The target is an ABM domain-containing protein.

Target sequence: MIVVANRVPVTKGYEREFEKRFDHRLSVVERMPGFIRNEILRPIQGDYYILMTHWESQETFEAWTQSEEFKQVHASMAPKEMCPGPNGFEIHEVILVSEKRP

Starting minibinder sequence: SKLSYFFSGVIKAQAVTYVKEGKQETVEYIKEVLRKLDKEDALHNLKFLAEFIEENKLGEKGEEFLSFLEEVANE

All structures and binding effects described here are computed predictions, and none is an experimental measurement.

The first variant gives the binder lysine in place of Phe6, histidine in place of Ser8, threonine in place of Glu21 and leucine in place of Phe52. The original residues touch the target's Ala78, Asn87, Gln66 and Phe89, respectively. It is predicted to bind far worse, so the starting design remains the parent sequence. No reliable pose emerges. Losing two aromatic contacts could be costly, but the four mutations cannot be separated.

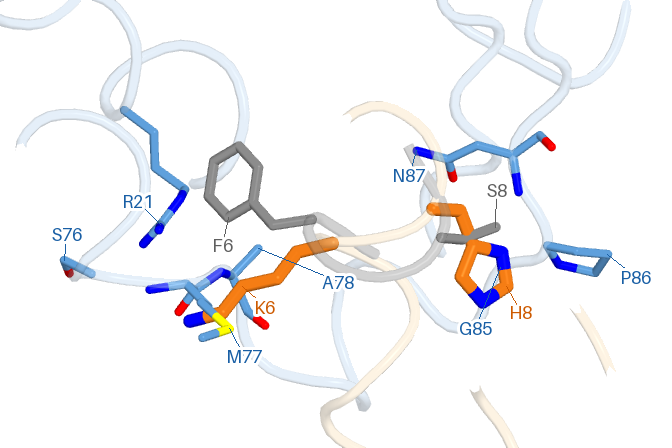
Lys6 and His8 overlaid on the parent's pose near target Ala78 and Asn87, with old side chains gray, new ones orange and target residues blue. Only one of the repeated predictions is pictured each time, with dashes for its possible hydrogen bonds; some don't hold up in repeat predictions, and the text doesn't count them.

Next come alanine in place of Leu3, glutamine in place of Tyr29, isoleucine in place of Phe48 and tyrosine in place of Phe52. On the target, Leu3 meets Met77, Tyr29 covers Phe70 and Lys71, and the phenylalanines rest on Pro86 and Phe89. The set is expected to reduce affinity greatly. The binder's placement becomes uncertain, perhaps because several nonpolar contacts change at once.

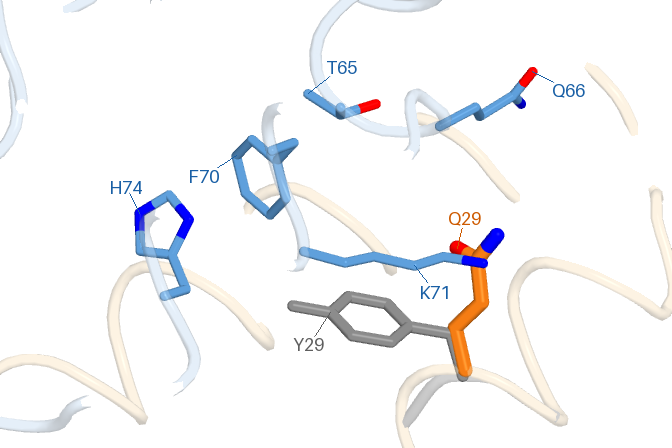
Glutamine in place of Tyr29, overlaid on the parent's pose beside target Phe70 and Lys71.

In the first helix, alanine in place of Gln14 is paired with threonine in place of Glu21. Gln14 hydrogen-bonds to the backbone of target Thr65, while Glu21 bonds to target Gln66 and lies near the like-charged target Glu62. Predicted binding is essentially unchanged. Ala14 has no steady contact, Thr21 keeps the hydrogen bond, and binder Ser4 leaves target Lys80. Relief of repulsion may offset the losses, or neither position may matter much.

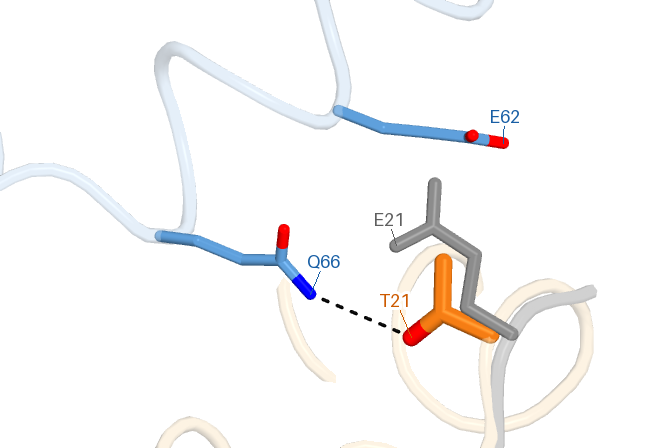
Threonine in place of Glu21, with target Glu62 and Gln66.

Glutamate in place of Lys2 reverses the charge of a loop residue whose backbone hydrogen-bonds to that of target Lys80. The mutation is predicted to be tolerated, without gain. Glu2 only grazes target Met77, and binder Leu3 loses its contact there, which suggests that these terminal contacts contribute little.

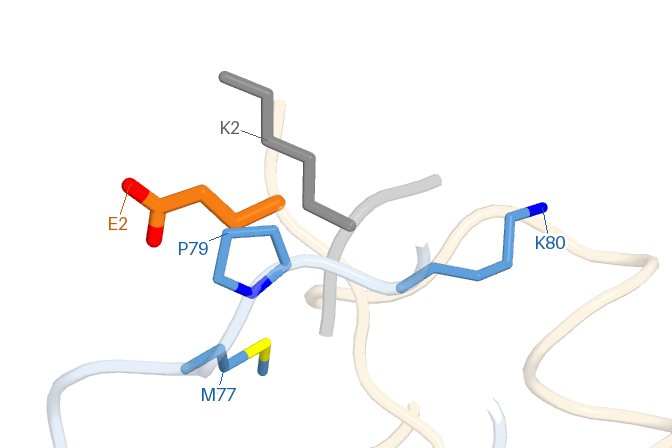
Glutamate in place of Lys2, near target Met77 and Lys80.

Another variant has methionine in place of Leu3, tryptophan in place of Tyr5, phenylalanine in place of Asp41 and glutamate in place of Phe48. Leu3 and Phe48 lie against target Met77 and Pro86, Tyr5 shares a backbone hydrogen bond with target Cys83, and Asp41 forms a salt bridge with target Lys80. The combination is predicted to be very damaging. There is no dependable pose, though removing the salt bridge and putting a charge beside the proline are plausible costs.

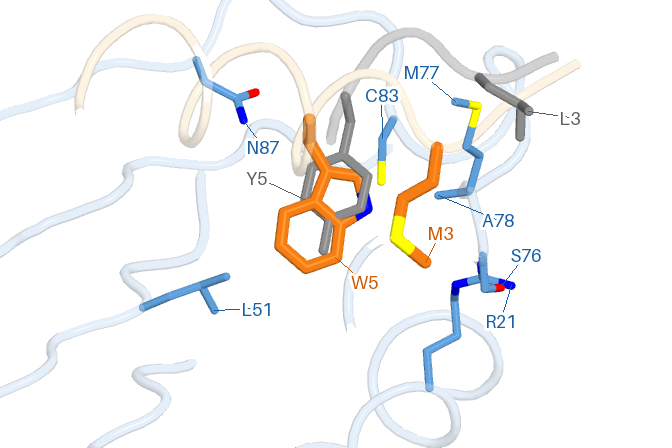
Tryptophan in place of Tyr5 and methionine in place of Leu3, near target Met77 and Cys83.

Phenylalanine in place of Ser8 comes with threonine in place of Glu21, histidine in place of Thr26 and tyrosine in place of Asp41. Ser8 hydrogen-bonds to the backbone of target Asn87, Glu21 and Asp41 engage target Gln66 and Lys80, and Thr26 has no steady partner. These mutations are expected to hurt badly. The complex is too uncertain to interpret, but a ring may not fit where the small serine approaches the target's backbone, and tyrosine cannot keep the salt bridge.

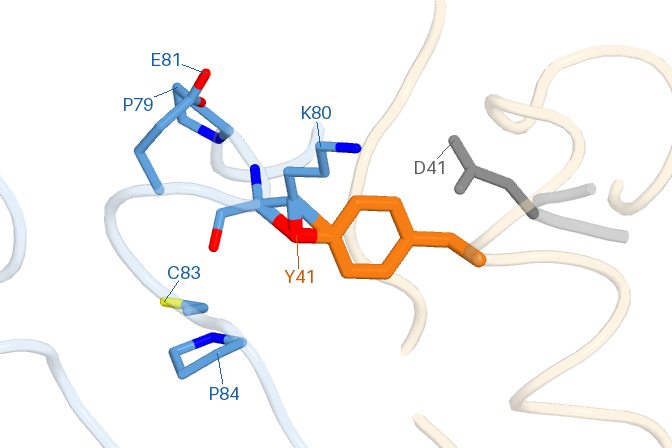
Tyrosine in place of Asp41, by the target loop around Lys80.

Aspartate in place of Tyr29 changes only the second-helix residue that lies across target Phe70 and Lys71. This variant is predicted to bind far worse, and it has no well-defined pose. A short carboxylate probably cannot replace a ring against phenylalanine and the lysine's hydrocarbon stem, even with a positive charge nearby. Loss of that ring could also explain the earlier Gln29 variant.

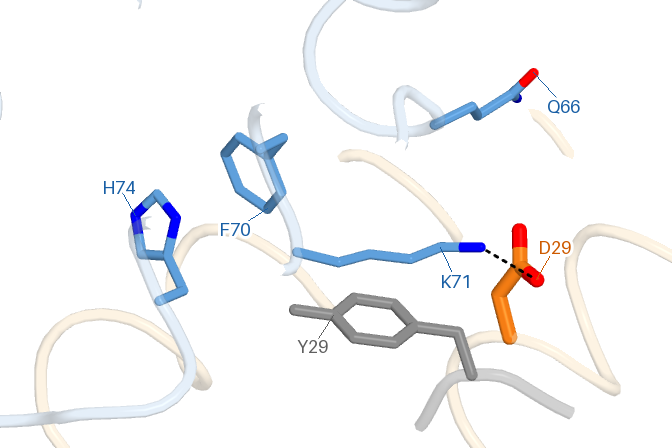
Aspartate in place of Tyr29, with target Phe70, Lys71 and His74.

The next variant puts tyrosine in place of both Ser8, which bonds to target Asn87, and Val10, which sits against target Phe70 and His74. The pair is expected to reduce affinity sharply. No trustworthy pose shows why, but either large ring could hold the first helix off the target. All three variants that enlarge position 8 fare poorly, although always with other mutations present.

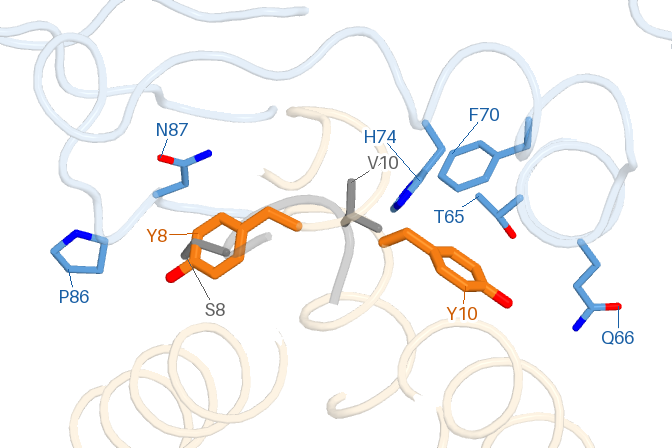
Tyrosines in place of Ser8 and Val10, near target Phe70, His74 and Asn87.

Glutamate in place of Leu3 and aspartate in place of Lys23 add acids to the binder's loops. Leu3 touches target Met77, and Lys23 hydrogen-bonds to target Gln66. Together they are expected neither to help nor to hurt. Glu3 still lies against the methionine, presumably through its methylene groups, while Asp23 hardly reaches the glutamine. Neither original side chain seems essential.

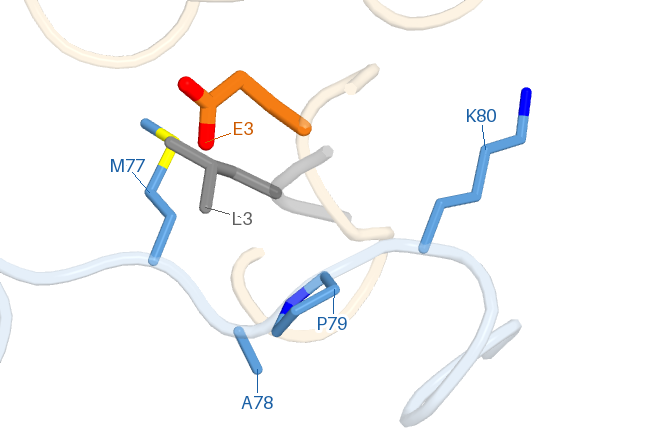
Glutamate in place of Leu3, beside target Met77 and Ala78.

Leucine in place of Tyr5 and glutamine in place of Phe48 alter the residues that meet the target's Cys83 backbone and Pro86. They are predicted to be tolerated without benefit, leaving the parent sequence unchanged. Leu5 now leans on target Lys80, Gln48 keeps the proline contact, and binder Val16 reaches target Ile91. These contacts may compensate for the two lost rings.

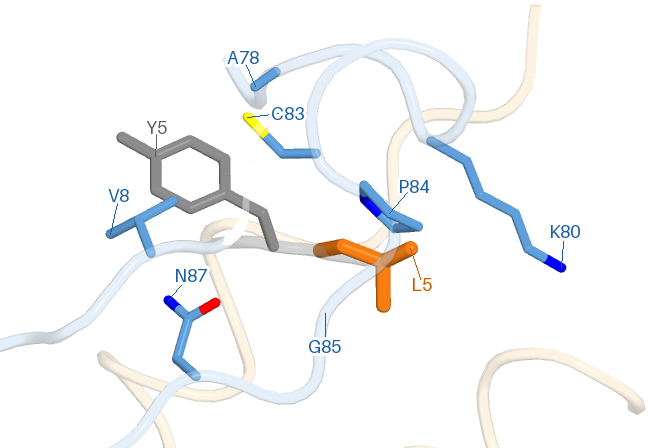
Leucine in place of Tyr5, with target Lys80, Cys83 and Pro84.

Tryptophan in place of Phe48 enlarges the third-helix ring that rests on target Pro86. This variant is predicted to bind far better and becomes the parent sequence. Trp48 spans both Gly85 and Pro86 of the target, although binder Ser4 loses touch with target Lys80. Glycine leaves its backbone exposed, and together with proline it probably offers a surface well suited to a broad indole.

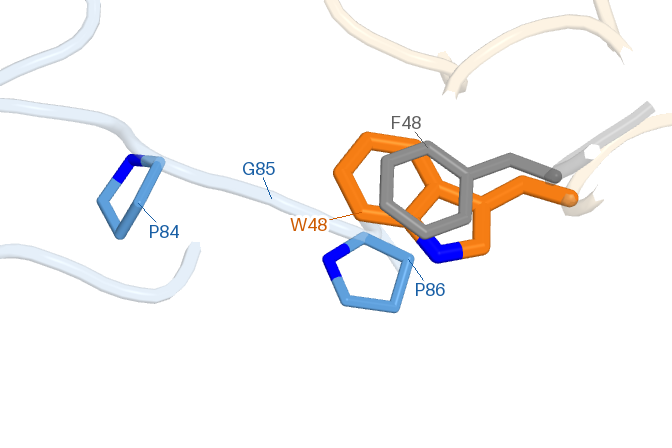
Tryptophan in place of Phe48, with target Pro84, Gly85 and Pro86.

On this background come glutamine in place of Phe7 and arginine in place of Lys20. Phe7, initially against target Met77, has no steady contact in this parent, and Lys20 lies along target Glu62. The pair is expected to enhance affinity, and both are carried forward. Gln7 finds no steady partner, whereas Arg20 contacts target Gln58 and forms salt bridges with target Glu59 and Glu62. A guanidinium group suits this acidic patch and is the likelier contributor, though it is not tested alone.

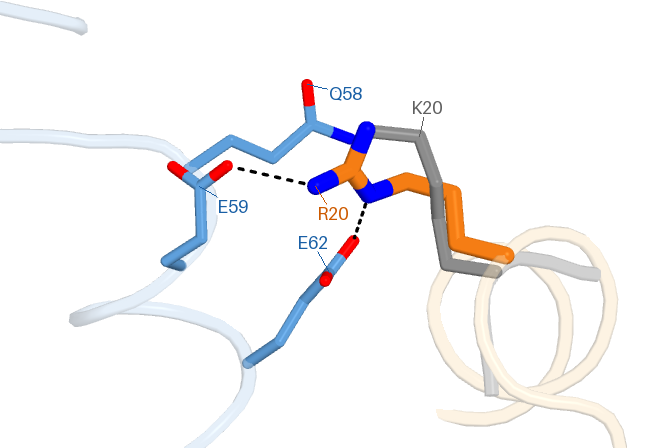
Arginine in place of Lys20, with target Gln58, Glu59 and Glu62.

Glutamate in place of Ala13 lengthens a side chain that faces target Phe89. The mutation is expected to hurt and is not kept. Glu13 touches more of the target, reaching Phe61 and Phe70 as well, but burying a carboxylate among aromatic rings probably costs more in lost hydration than the packing repays.

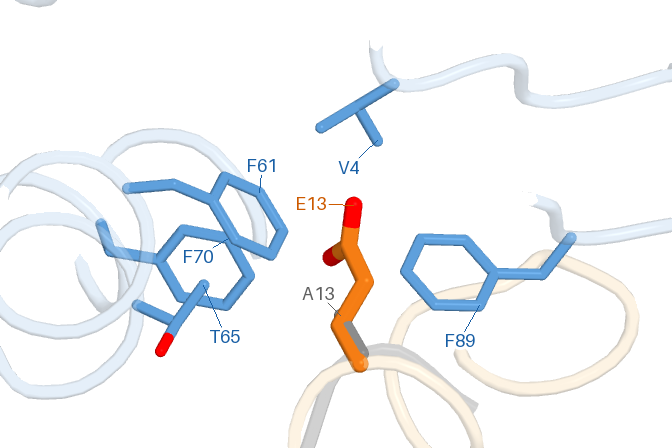
Glutamate in place of Ala13, among target Phe61, Phe70 and Phe89.

A further variant combines serine in place of Leu3, glutamine in place of Lys36, phenylalanine in place of Leu37 and valine in place of His44. Leu3 now only brushes target Met77 and Ala78, and the others make no consistent contact. The set is predicted to be advantageous, and all four enter the parent sequence. Gln36, Phe37 and the unchanged Ser4 gather around target Met77, and binder Gln7 hydrogen-bonds to the backbone of target His74. Ser3 stays marginal and Val44 has no steady contact, so enclosing the methionine is a likely explanation, with no single mutation isolated.

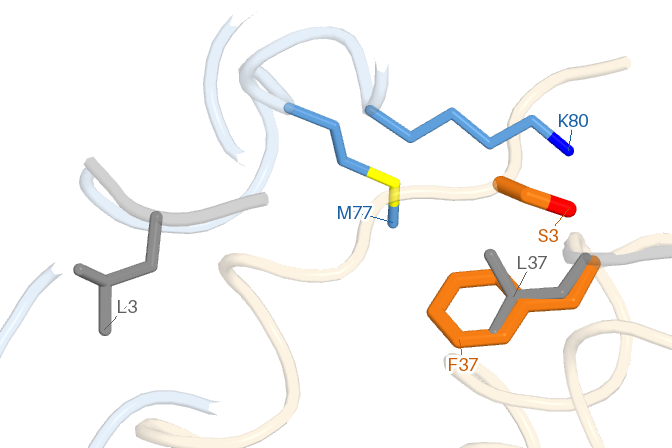
Serine in place of Leu3 and phenylalanine in place of Leu37 near target Met77 and Lys80, with the old binder overlaid on the new pose.

Glutamate in place of Ser3 is then paired with phenylalanine in place of Ser4. Ser3 scarcely meets the target, but Ser4 touches its Met77 and hydrogen-bonds to its Ala78 backbone. The variant is predicted to bind worse. Glu3 takes up the methionine contact, Phe4 lies on target Lys80, and binder Phe6 loses a backbone hydrogen bond to target Asn87. Since Glu3 was tolerated earlier, losing Ser4 is the likelier problem. Binder Arg20 regains an intermittent salt bridge with target Glu59, apparently without compensating.

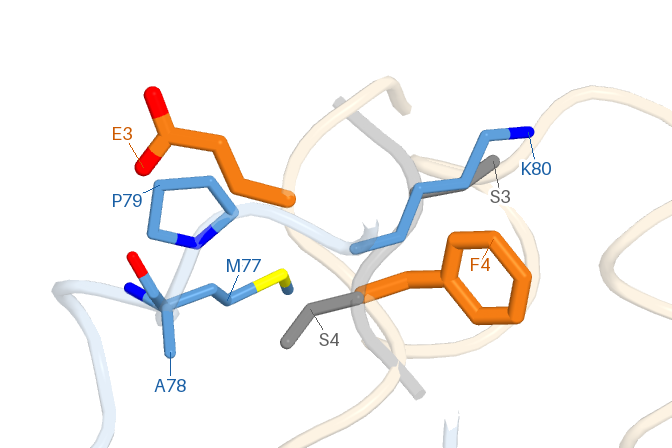
Glutamate in place of Ser3 and phenylalanine in place of Ser4, along target Met77 to Lys80.

Leucine in place of Arg20 and valine in place of Phe37 affect two patches, the arginine's at target Gln58 and Glu62 and the ring's at target Met77. The pair is predicted to be highly damaging. Both new residues keep those neighbors, but the salt bridge disappears, as do binder Ser4's bond to target Ala78 and binder Phe6's contact with target Leu51. Lost charge pairing and thinner cover over the methionine may both matter.

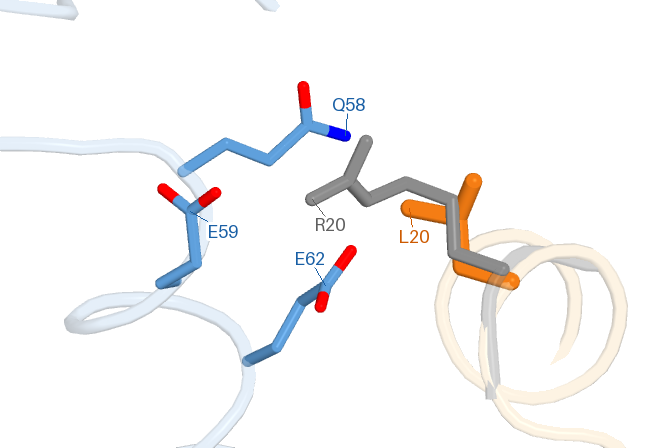
Leucine in place of Arg20, with target Gln58, Glu59 and Glu62.

Phenylalanine in place of Trp48 restores the starting residue where the indole covers target Gly85 and Pro86. This is expected to reduce affinity. Phe48 reaches only the proline, and binder Phe6 leaves target Leu51, though binder Arg20 again pairs with target Glu59. The reversal supports the idea that the larger ring's reach matters.

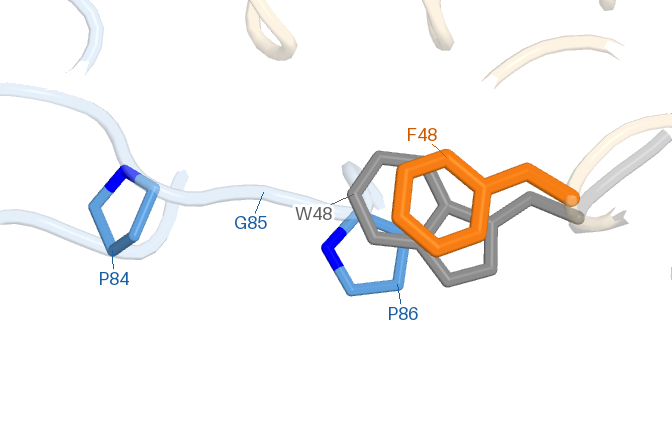
Phenylalanine in place of Trp48, beside target Gly85 and Pro86.

Phenylalanine in place of Lys2 comes with histidine in place of Ser4, glutamate in place of Asp41 and isoleucine in place of Trp48. Along the target's loop, Lys2 skims Met77, Ser4 engages Met77 and Ala78, Asp41 pairs with Lys80, and Trp48 covers Gly85 and Pro86. The variant is predicted to bind far worse. His4 and Glu41 have no steady contacts, and Ile48 retains only the proline. Phe2 settles on the methionine and binder Ser3 gains hydrogen bonds to the target's backbone, but these seem too little to replace the indole and the lost polar contacts.

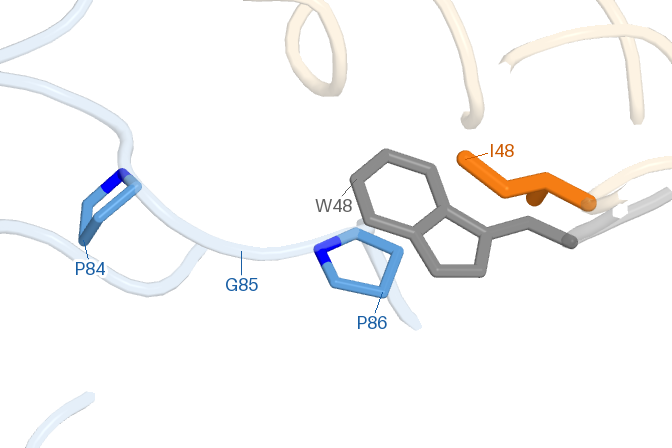
Isoleucine in place of Trp48, beside target Gly85 and Pro86.

The best design overall carries Ser3, Gln7, Arg20, Gln36, Phe37, Val44 and Trp48. It is predicted to bind far better than the start, with a confidently modelled interface.

Final sequence: SKSSYFQSGVIKAQAVTYVREGKQETVEYIKEVLRQFDKEDALVNLKWLAEFIEENKLGEKGEEFLSFLEEVANE

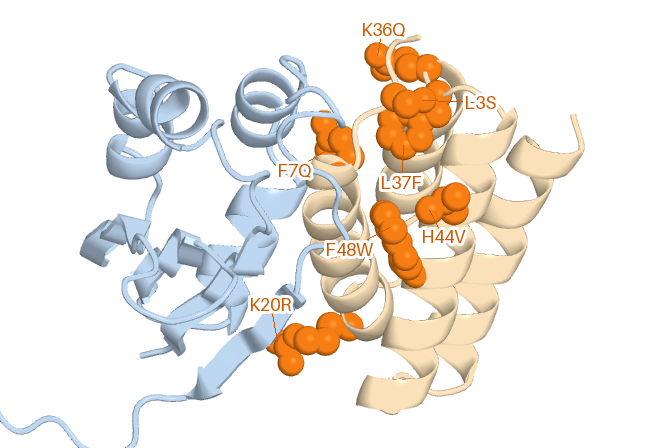
The final complex, with the target pale blue, the binder pale orange and side chains that differ from the start as orange spheres.

Against this target, the predictions favor a close-fitting first helix. Binder Phe6 sits among target Val8, Leu51, Ala78 and Cys83, binder Val10 meets target Phe70 and His74, and binder Ala13 and Val16, joined by Phe52, cover target Phe89. Ser8, Lys12 and Thr17 of the binder add hydrogen bonds to target Asn87 or Thr65.

The clearest preferences, from single mutations, are tryptophan at binder position 48 over the target's glycine and proline, tyrosine rather than aspartate at 29, and alanine rather than glutamate at 13. Combined mutations suggest arginine at 20 for the acidic patch, Gln36 and Phe37 around target Met77, serine at 4, and aspartate at 41 for target Lys80. Binder positions 2, 3, 5, 14, 21 and 23 each tolerate at least one substitution. The predictions argue against acids on the target's aromatic surface and, less directly, against bulky side chains at binder positions 4, 8 and 10.